A glutamate on a helix of the target, a DUF3343 domain-containing protein from a Syntrophomonadaceae bacterium, gave this site its character: a charged side chain beside a largely hydrophobic surface, met by the framework of the binder as well as its loops. The binder was a 122-residue nanobody, numbered here sequentially along the chain.

Target sequence: MVNENPAYTVFTFVSTHHALKAEQVLKQERLQGTIMPVPRELSSLCGLAIRVESSLREQVESVLRDKGVGIDEIVDLKPRVRKHRL

Starting nanobody: QVQLQESGGGLVQAGGSLRLSCAASGTLDFVLYRGWYRQAPGKERELVAGILGNGRTRYADSVKGRFTISRDNAKNTVYLQMNSLKPEDTAVYYCAVWMLDPSRGGQPTDYWGQGTQVTVSS

Co-folded model of the target and the binder:
Amino acid sequence: MVNENPAYTVFTFVSTHHALKAEQVLKQERLQGTIMPVPRELSSLCGLAIRVESSLREQVESVLRDKGVGIDEIVDLKPRVRKHRL
Amino acid sequence: QVQLQESGGGLVQAGGSLRLSCAASGTLDFVLYRGWYRQAPGKERELVAGILGNGRTRYADSVKGRFTISRDNAKNTVYLQMNSLKPEDTAVYYCAVWMLDPSRGGQPTDYWGQGTQVTVSS
């Protein structure tokens, strides 16, 4: 069986308030996301980000924007594609 | 495990140019950010330039318009083109990568190079 490698999308926010608001919104919408610390270079205004599976990127982005969450960066992360998986 | 190797440092006269390279060995999955930092004697390490996984770049104010960060994903390498060098740019330059580490449950982690000396003479 060939399993697809996971892909992640990381959202950063304009403030800690917006990061926490994002976490609450995702819980309310029953969308899976992992809050995590990030280096200052990724977000100069906020040391928190949310990682989601990339299949949820568009839904998460839409919901967060609809609820007025200030998103700073959206970073799509792809694993290296492998020809064989045993 | 990721290892980073800087190259391209050296002595150059003011107004000159250097190009730094940072080659990575190992797998660079889930890269959030790659960047260049510098530390001059008696000063704190500071960001010089960075490139996010989405391709956006960031620069310290002191180097905007003079330095350019770029990457070659096929070679797992980032570059820092340094033009119009000033004595104030004298420092040890470090490269770093921040990534989600699959071997640690997808937690963010960082790796750093050993640094390369850049000396700009008057």

Nothing was measured experimentally; both the structures and the effects on binding are computational predictions.

That glutamate was E41, and the nanobody's Y33, Y37, L47 and R58 gathered around it. CDR1 lay across the target's Y8, V10, L42 and L77 and reached the tail beyond P79. CDR2 faced the acidic D72 and E73, while CDR3 covered M36, P39 and R51. Each trial made one mutation in the parent, meaning the best design up to that point.

The first trial was W to F at position 98, in CDR3, and for predicted binding it was a probable wash. The tryptophan had rested against the target's P39, and phenylalanine did the same. Proline stacks readily on aromatic faces, and the smaller ring apparently sufficed. The parent kept W98.

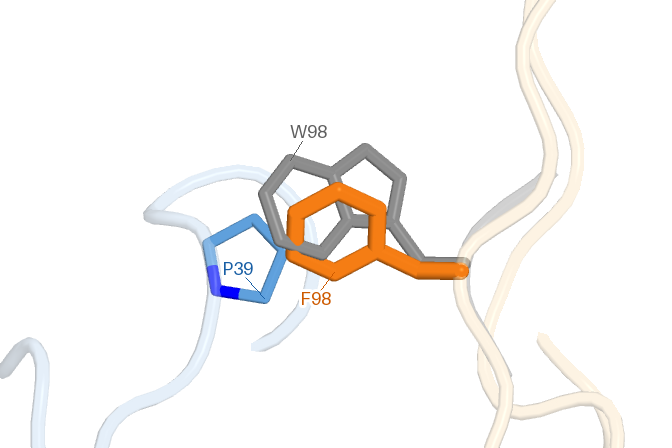
W to F at position 98 beside the target's P39, with the old side chain in gray, the new one in orange and target residues in blue. Only one of the repeated predictions is pictured each time, with dashes for its possible hydrogen bonds; only those that persist from model to model count as bonds in the text.

G to Y at position 106, also in CDR3, was predicted to leave binding about as it was. The glycine's backbone hydrogen bond to the target's R51 survived, and the new ring lay against P6 and Y8. There was room for a side chain here, but the added contact brought no clear benefit, and glycine stayed.

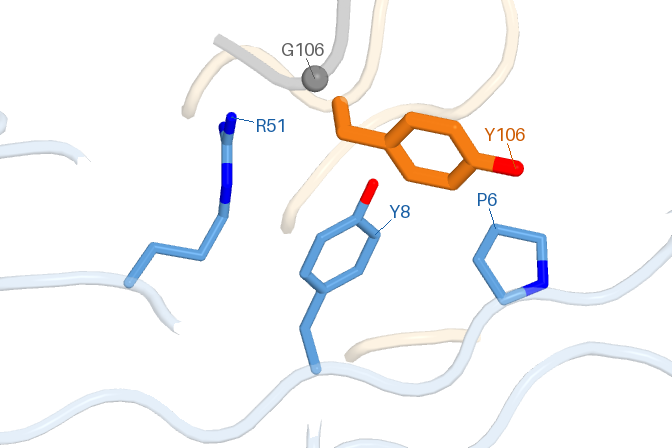
G to Y at position 106, with the target's P6, Y8 and R51.

The binder with D to S at position 29, in CDR1, roughly matched the parent in predicted binding. Aspartate had touched the target's P79, hydrogen-bonded to the backbone of R80 and formed a salt bridge with R82, whereas serine only grazed K78, P79 and R80. Polar contacts to a chain's tail may be worth little, since water competes for them. The mutation was not carried forward.

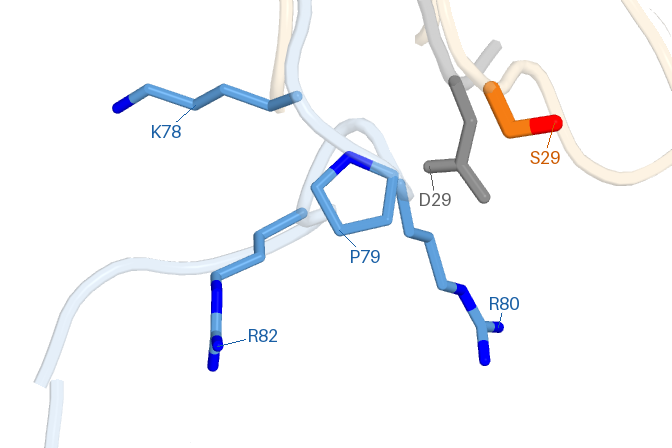
D to S at position 29, with the target's K78, P79, R80 and R82.

Once R to L at position 58 was introduced into CDR2, the predicted interaction weakened sharply. Arginine had bridged the target's D72 and E73 while donating a hydrogen bond to the backbone of E41. Leucine can do neither, and the variant could not be placed on the target with confidence. The likely cost was leaving an acidic patch without its positive partner. R58 remained.

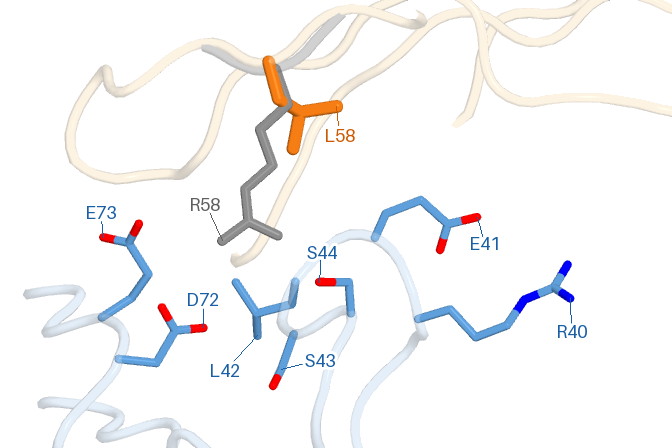
R to L at position 58, laid onto the parent's pose, with the target's R40 through S44, D72 and E73.

Next came V to D at position 31, in CDR1: a probable impairment of predicted binding. Valine had only brushed the target's V75 and L77, and the aspartate variant gave no reliable docking, so the contacts do not explain the loss. A charge may have been unwelcome near that hydrophobic surface, or valine may have helped shape the loop. Valine was retained.

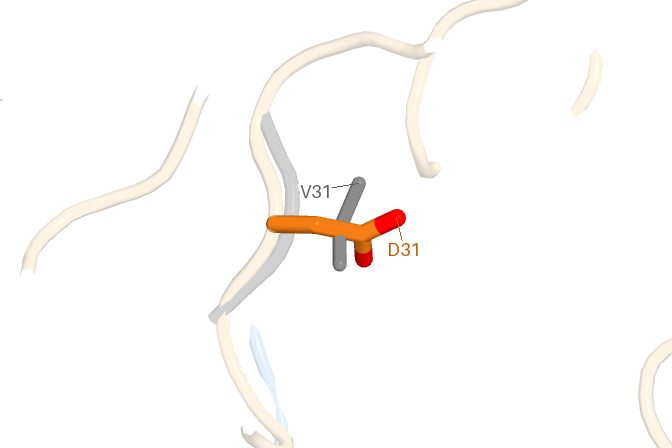
V to D at position 31, laid onto the parent's pose, with no target residue near enough to draw.

G to E at position 106 did essentially nothing to predicted binding. The backbone still bonded to the target's R51, and glutamate both leaned on Y8 and hydrogen-bonded to it. Elsewhere, the binder's F30 picked up contact with A7 and a backbone hydrogen bond to K78, and its W98 reached V38. With glycine, tyrosine and glutamate faring alike, this side chain seemed to matter little. The parent was unchanged.

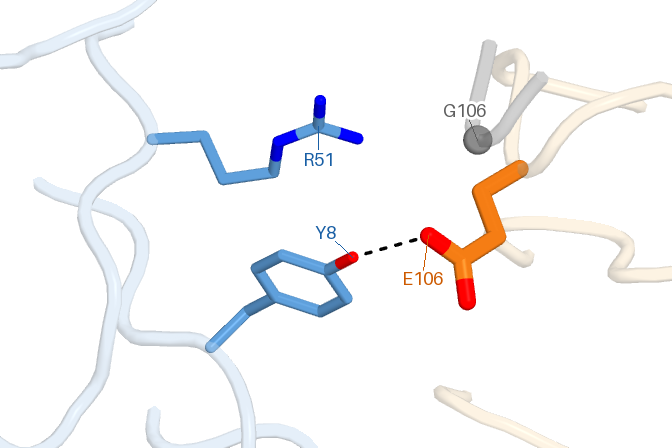
G to E at position 106, with the target's Y8 and R51.

The binder carrying G to W at position 105 was expected to bind about as well as the parent. This CDR3 glycine had sat at the edge of contact with the target's R51. The variant made a backbone hydrogen bond to that arginine, but the indole found nothing on the target to lie against, which probably explains why so much bulk changed so little. It was set aside.

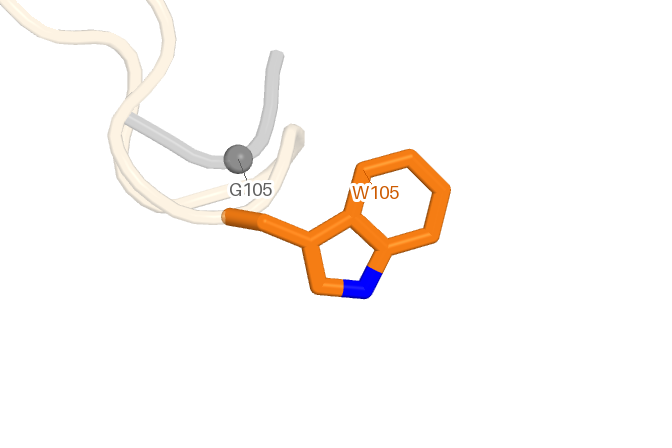
G to W at position 105, with no target residue close enough to be shown.

With Q to R at position 107, further along CDR3, the modelled interaction persisted much as before. Glutamine and arginine each made only marginal contact with the target's R51. The added positive charge gained no acidic partner and seemed too peripheral for repulsion to count. Glutamine stayed.

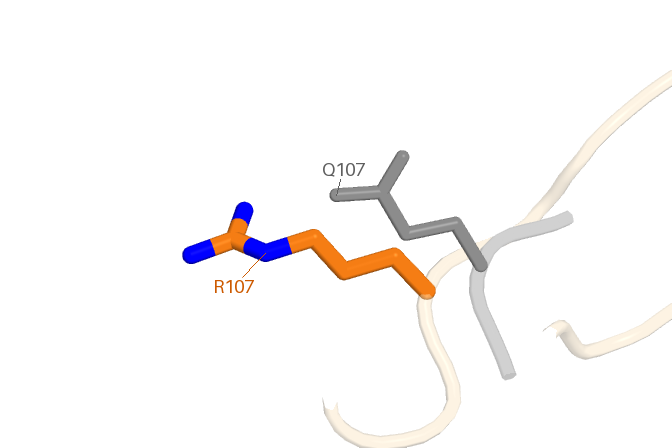
Q to R at position 107, with no target residue within drawing distance.

L to Y at position 32, in CDR1, was a probable draw in predicted binding. Leucine had nestled among the target's V10, L42 and L77; tyrosine held on to L42 and L77 but gave up V10. A broad aromatic ring could apparently cover this hydrophobic patch about as well as a branched aliphatic chain. The parent kept leucine.

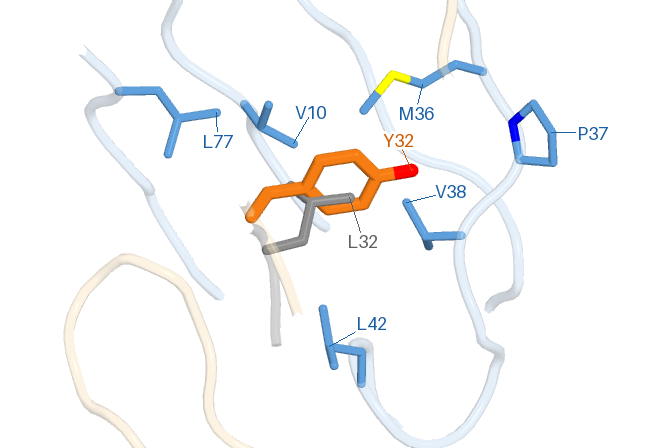
L to Y at position 32, with the target's V10, M36, P37, V38, L42 and L77.

What L to G at position 100 did to predicted binding was weaken it. This CDR3 leucine had been tucked against the target's Y8, M36, R51 and L77, and without it the binding geometry became uncertain. Glycine presumably left that surface uncovered, and may also have loosened the loop. L100 was kept.

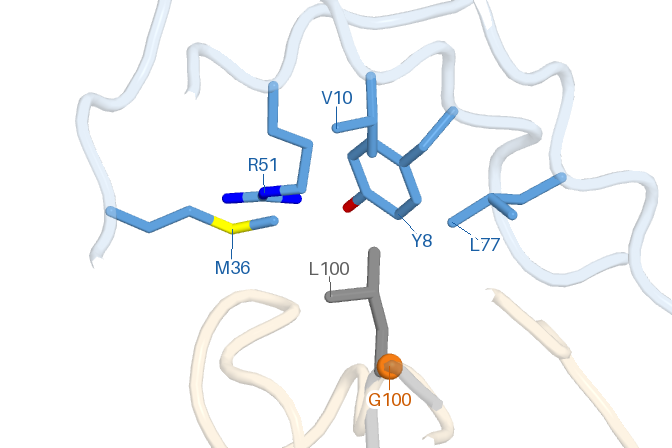
L to G at position 100, with the target's Y8, V10, M36, R51 and L77.

The binder with R to Q at position 56, in CDR2, fell short of the parent in predicted binding. Arginine had formed a salt bridge with the target's E73, and the glutamine variant yielded no trustworthy arrangement of the complex. Glutamine can donate hydrogen bonds but is shorter and neutral, so the loss suggested that this acidic patch needed charge and reach. Arginine stayed in place.

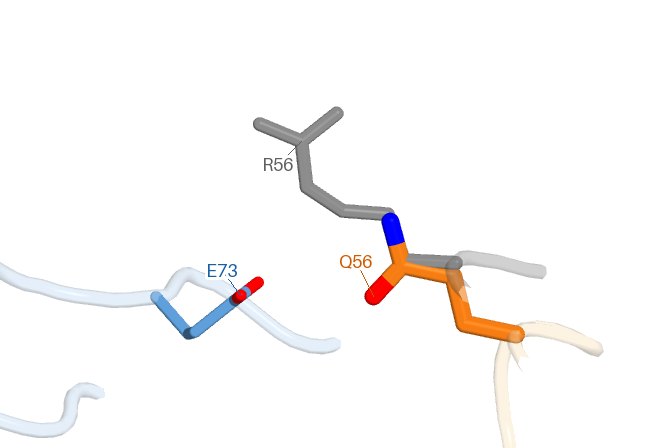
R to Q at position 56, with the target's E73.

When T replaced L at position 32, the predicted interaction became far weaker. Leucine's fit among the target's V10, L42 and L77 gave way to a complex that could not be modelled with confidence. Since tyrosine had been tolerated, a hydroxyl alone was unlikely to be the trouble; threonine was probably too short, with too little nonpolar surface to cover the patch. The mutation was discarded.

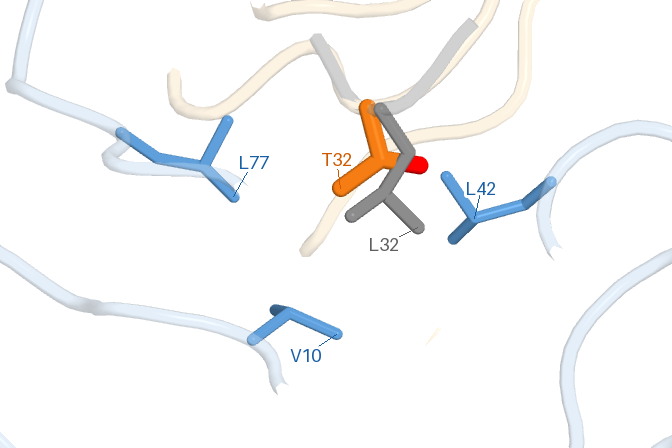
L to T at position 32, with the target's V10, L42 and L77.

Then came P to L at position 108, in CDR3: a probable improvement in predicted binding. Proline had lain against the target's M36, whereas leucine reached V38. Across the interface, the binder's L32 gained contact with V75 and its Y33 with L42. The longer side chain, perhaps helped by a freer backbone, seemed to seat the nanobody more snugly. This variant became the parent.

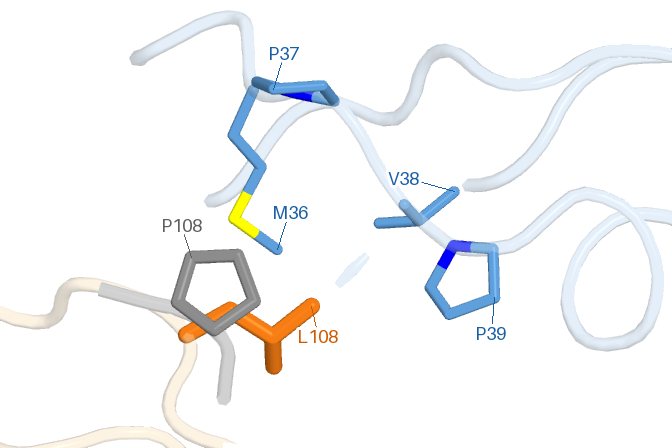
P to L at position 108, with the target's M36, P37, V38 and P39.

L to V at position 108, made in that new parent, was predicted to weaken binding. Where leucine had pressed on the target's V38, valine merely skimmed P37, V38 and P39, and the contact between the binder's L32 and the target's V75 disappeared. Valine is hydrophobic too, but a carbon shorter, which pointed to reach as leucine's advantage over both valine and proline. L108 was retained.

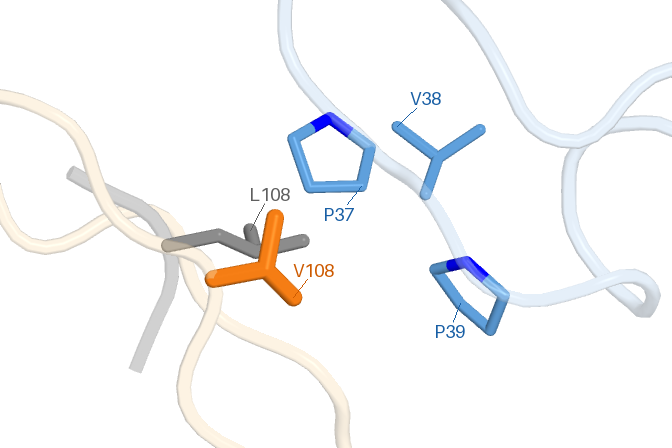
L to V at position 108, with the target's P37, V38 and P39.

The binder with F to Y at position 30, in CDR1, was predicted to outbind the parent. In the parent, phenylalanine lay among the target's Y8, L77, K78 and P79. Tyrosine preserved all of that, also touched P6, and hydrogen-bonded to its backbone. The hydroxyl likely helped by finding a carbonyl partner while the ring kept its place. Y30 joined L108 in the parent.

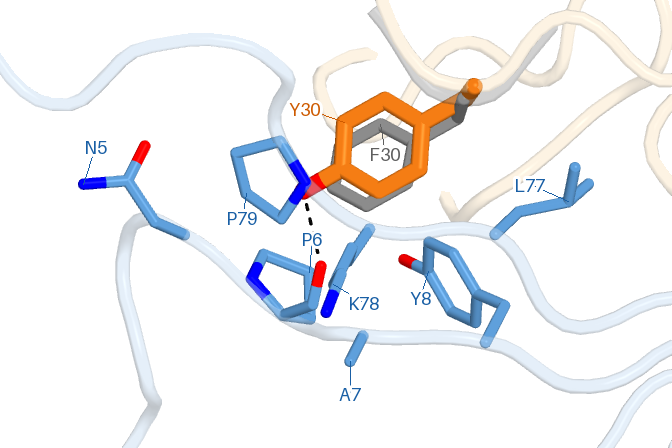
F to Y at position 30, with the target's N5 through Y8 and L77 through P79.

Once Y to W at position 33 was introduced into CDR1, the predicted interaction strengthened. Both rings lay against the target's E41 and L42, and the only new contact was between the binder's R58 and the target's L42. The larger indole may have covered the helix more fully, though the contacts alone do not settle the reason. W33 was carried forward.

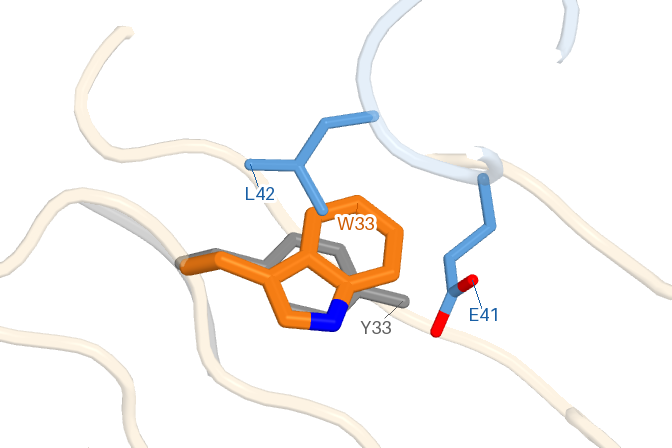
Y to W at position 33, with the target's E41 and L42.

The best design overall thus combined Y30, W33 and L108. Its predicted binding was far better than that of the starting nanobody, and its interface was modelled with confidence. In that model the binder's framework residues N73 and N76 also hydrogen-bonded to the target's R80, and its P102 rested on P6 and Y8.

Final nanobody: QVQLQESGGGLVQAGGSLRLSCAASGTLDYVLWRGWYRQAPGKERELVAGILGNGRTRYADSVKGRFTISRDNAKNTVYLQMNSLKPEDTAVYYCAVWMLDPSRGGQLTDYWGQGTQVTVSS

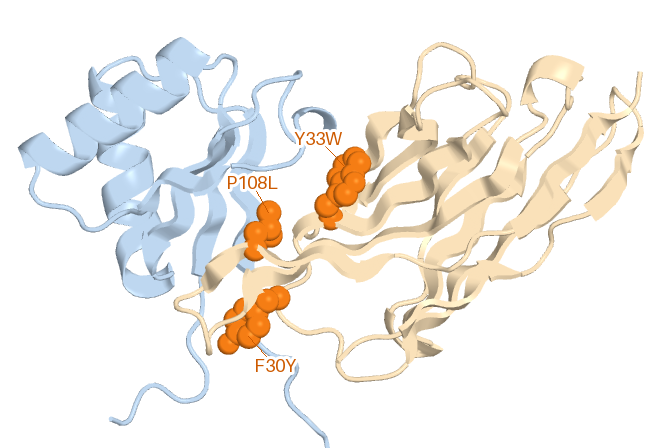
The whole final complex, with the target in pale blue, the binder in pale orange and the side chains that differ from the start as orange spheres.

For this target, the predictions favored a binder that paired positive charge with well-fitted hydrophobic side chains. They favored arginines at binder positions 56 and 58 against the target's D72 and E73, a large hydrophobic residue at 32, either leucine or tyrosine, over L42 and L77, and leucine at 100 against Y8, M36, R51 and L77. Around that core they preferred tyrosine at 30 to reach the backbone of P6, tryptophan at 33 over E41 and L42, and leucine at 108 to reach V38. The binder's Y37 and L47 also met E41, but were never varied.

The substitutions tried at binder positions 29, 98 and 105 through 107 made little computed difference, even when they added contacts. What the predictions argued against was removing either arginine's charge, shortening the side chains at 32, 100 or 108, and placing an aspartate at 31.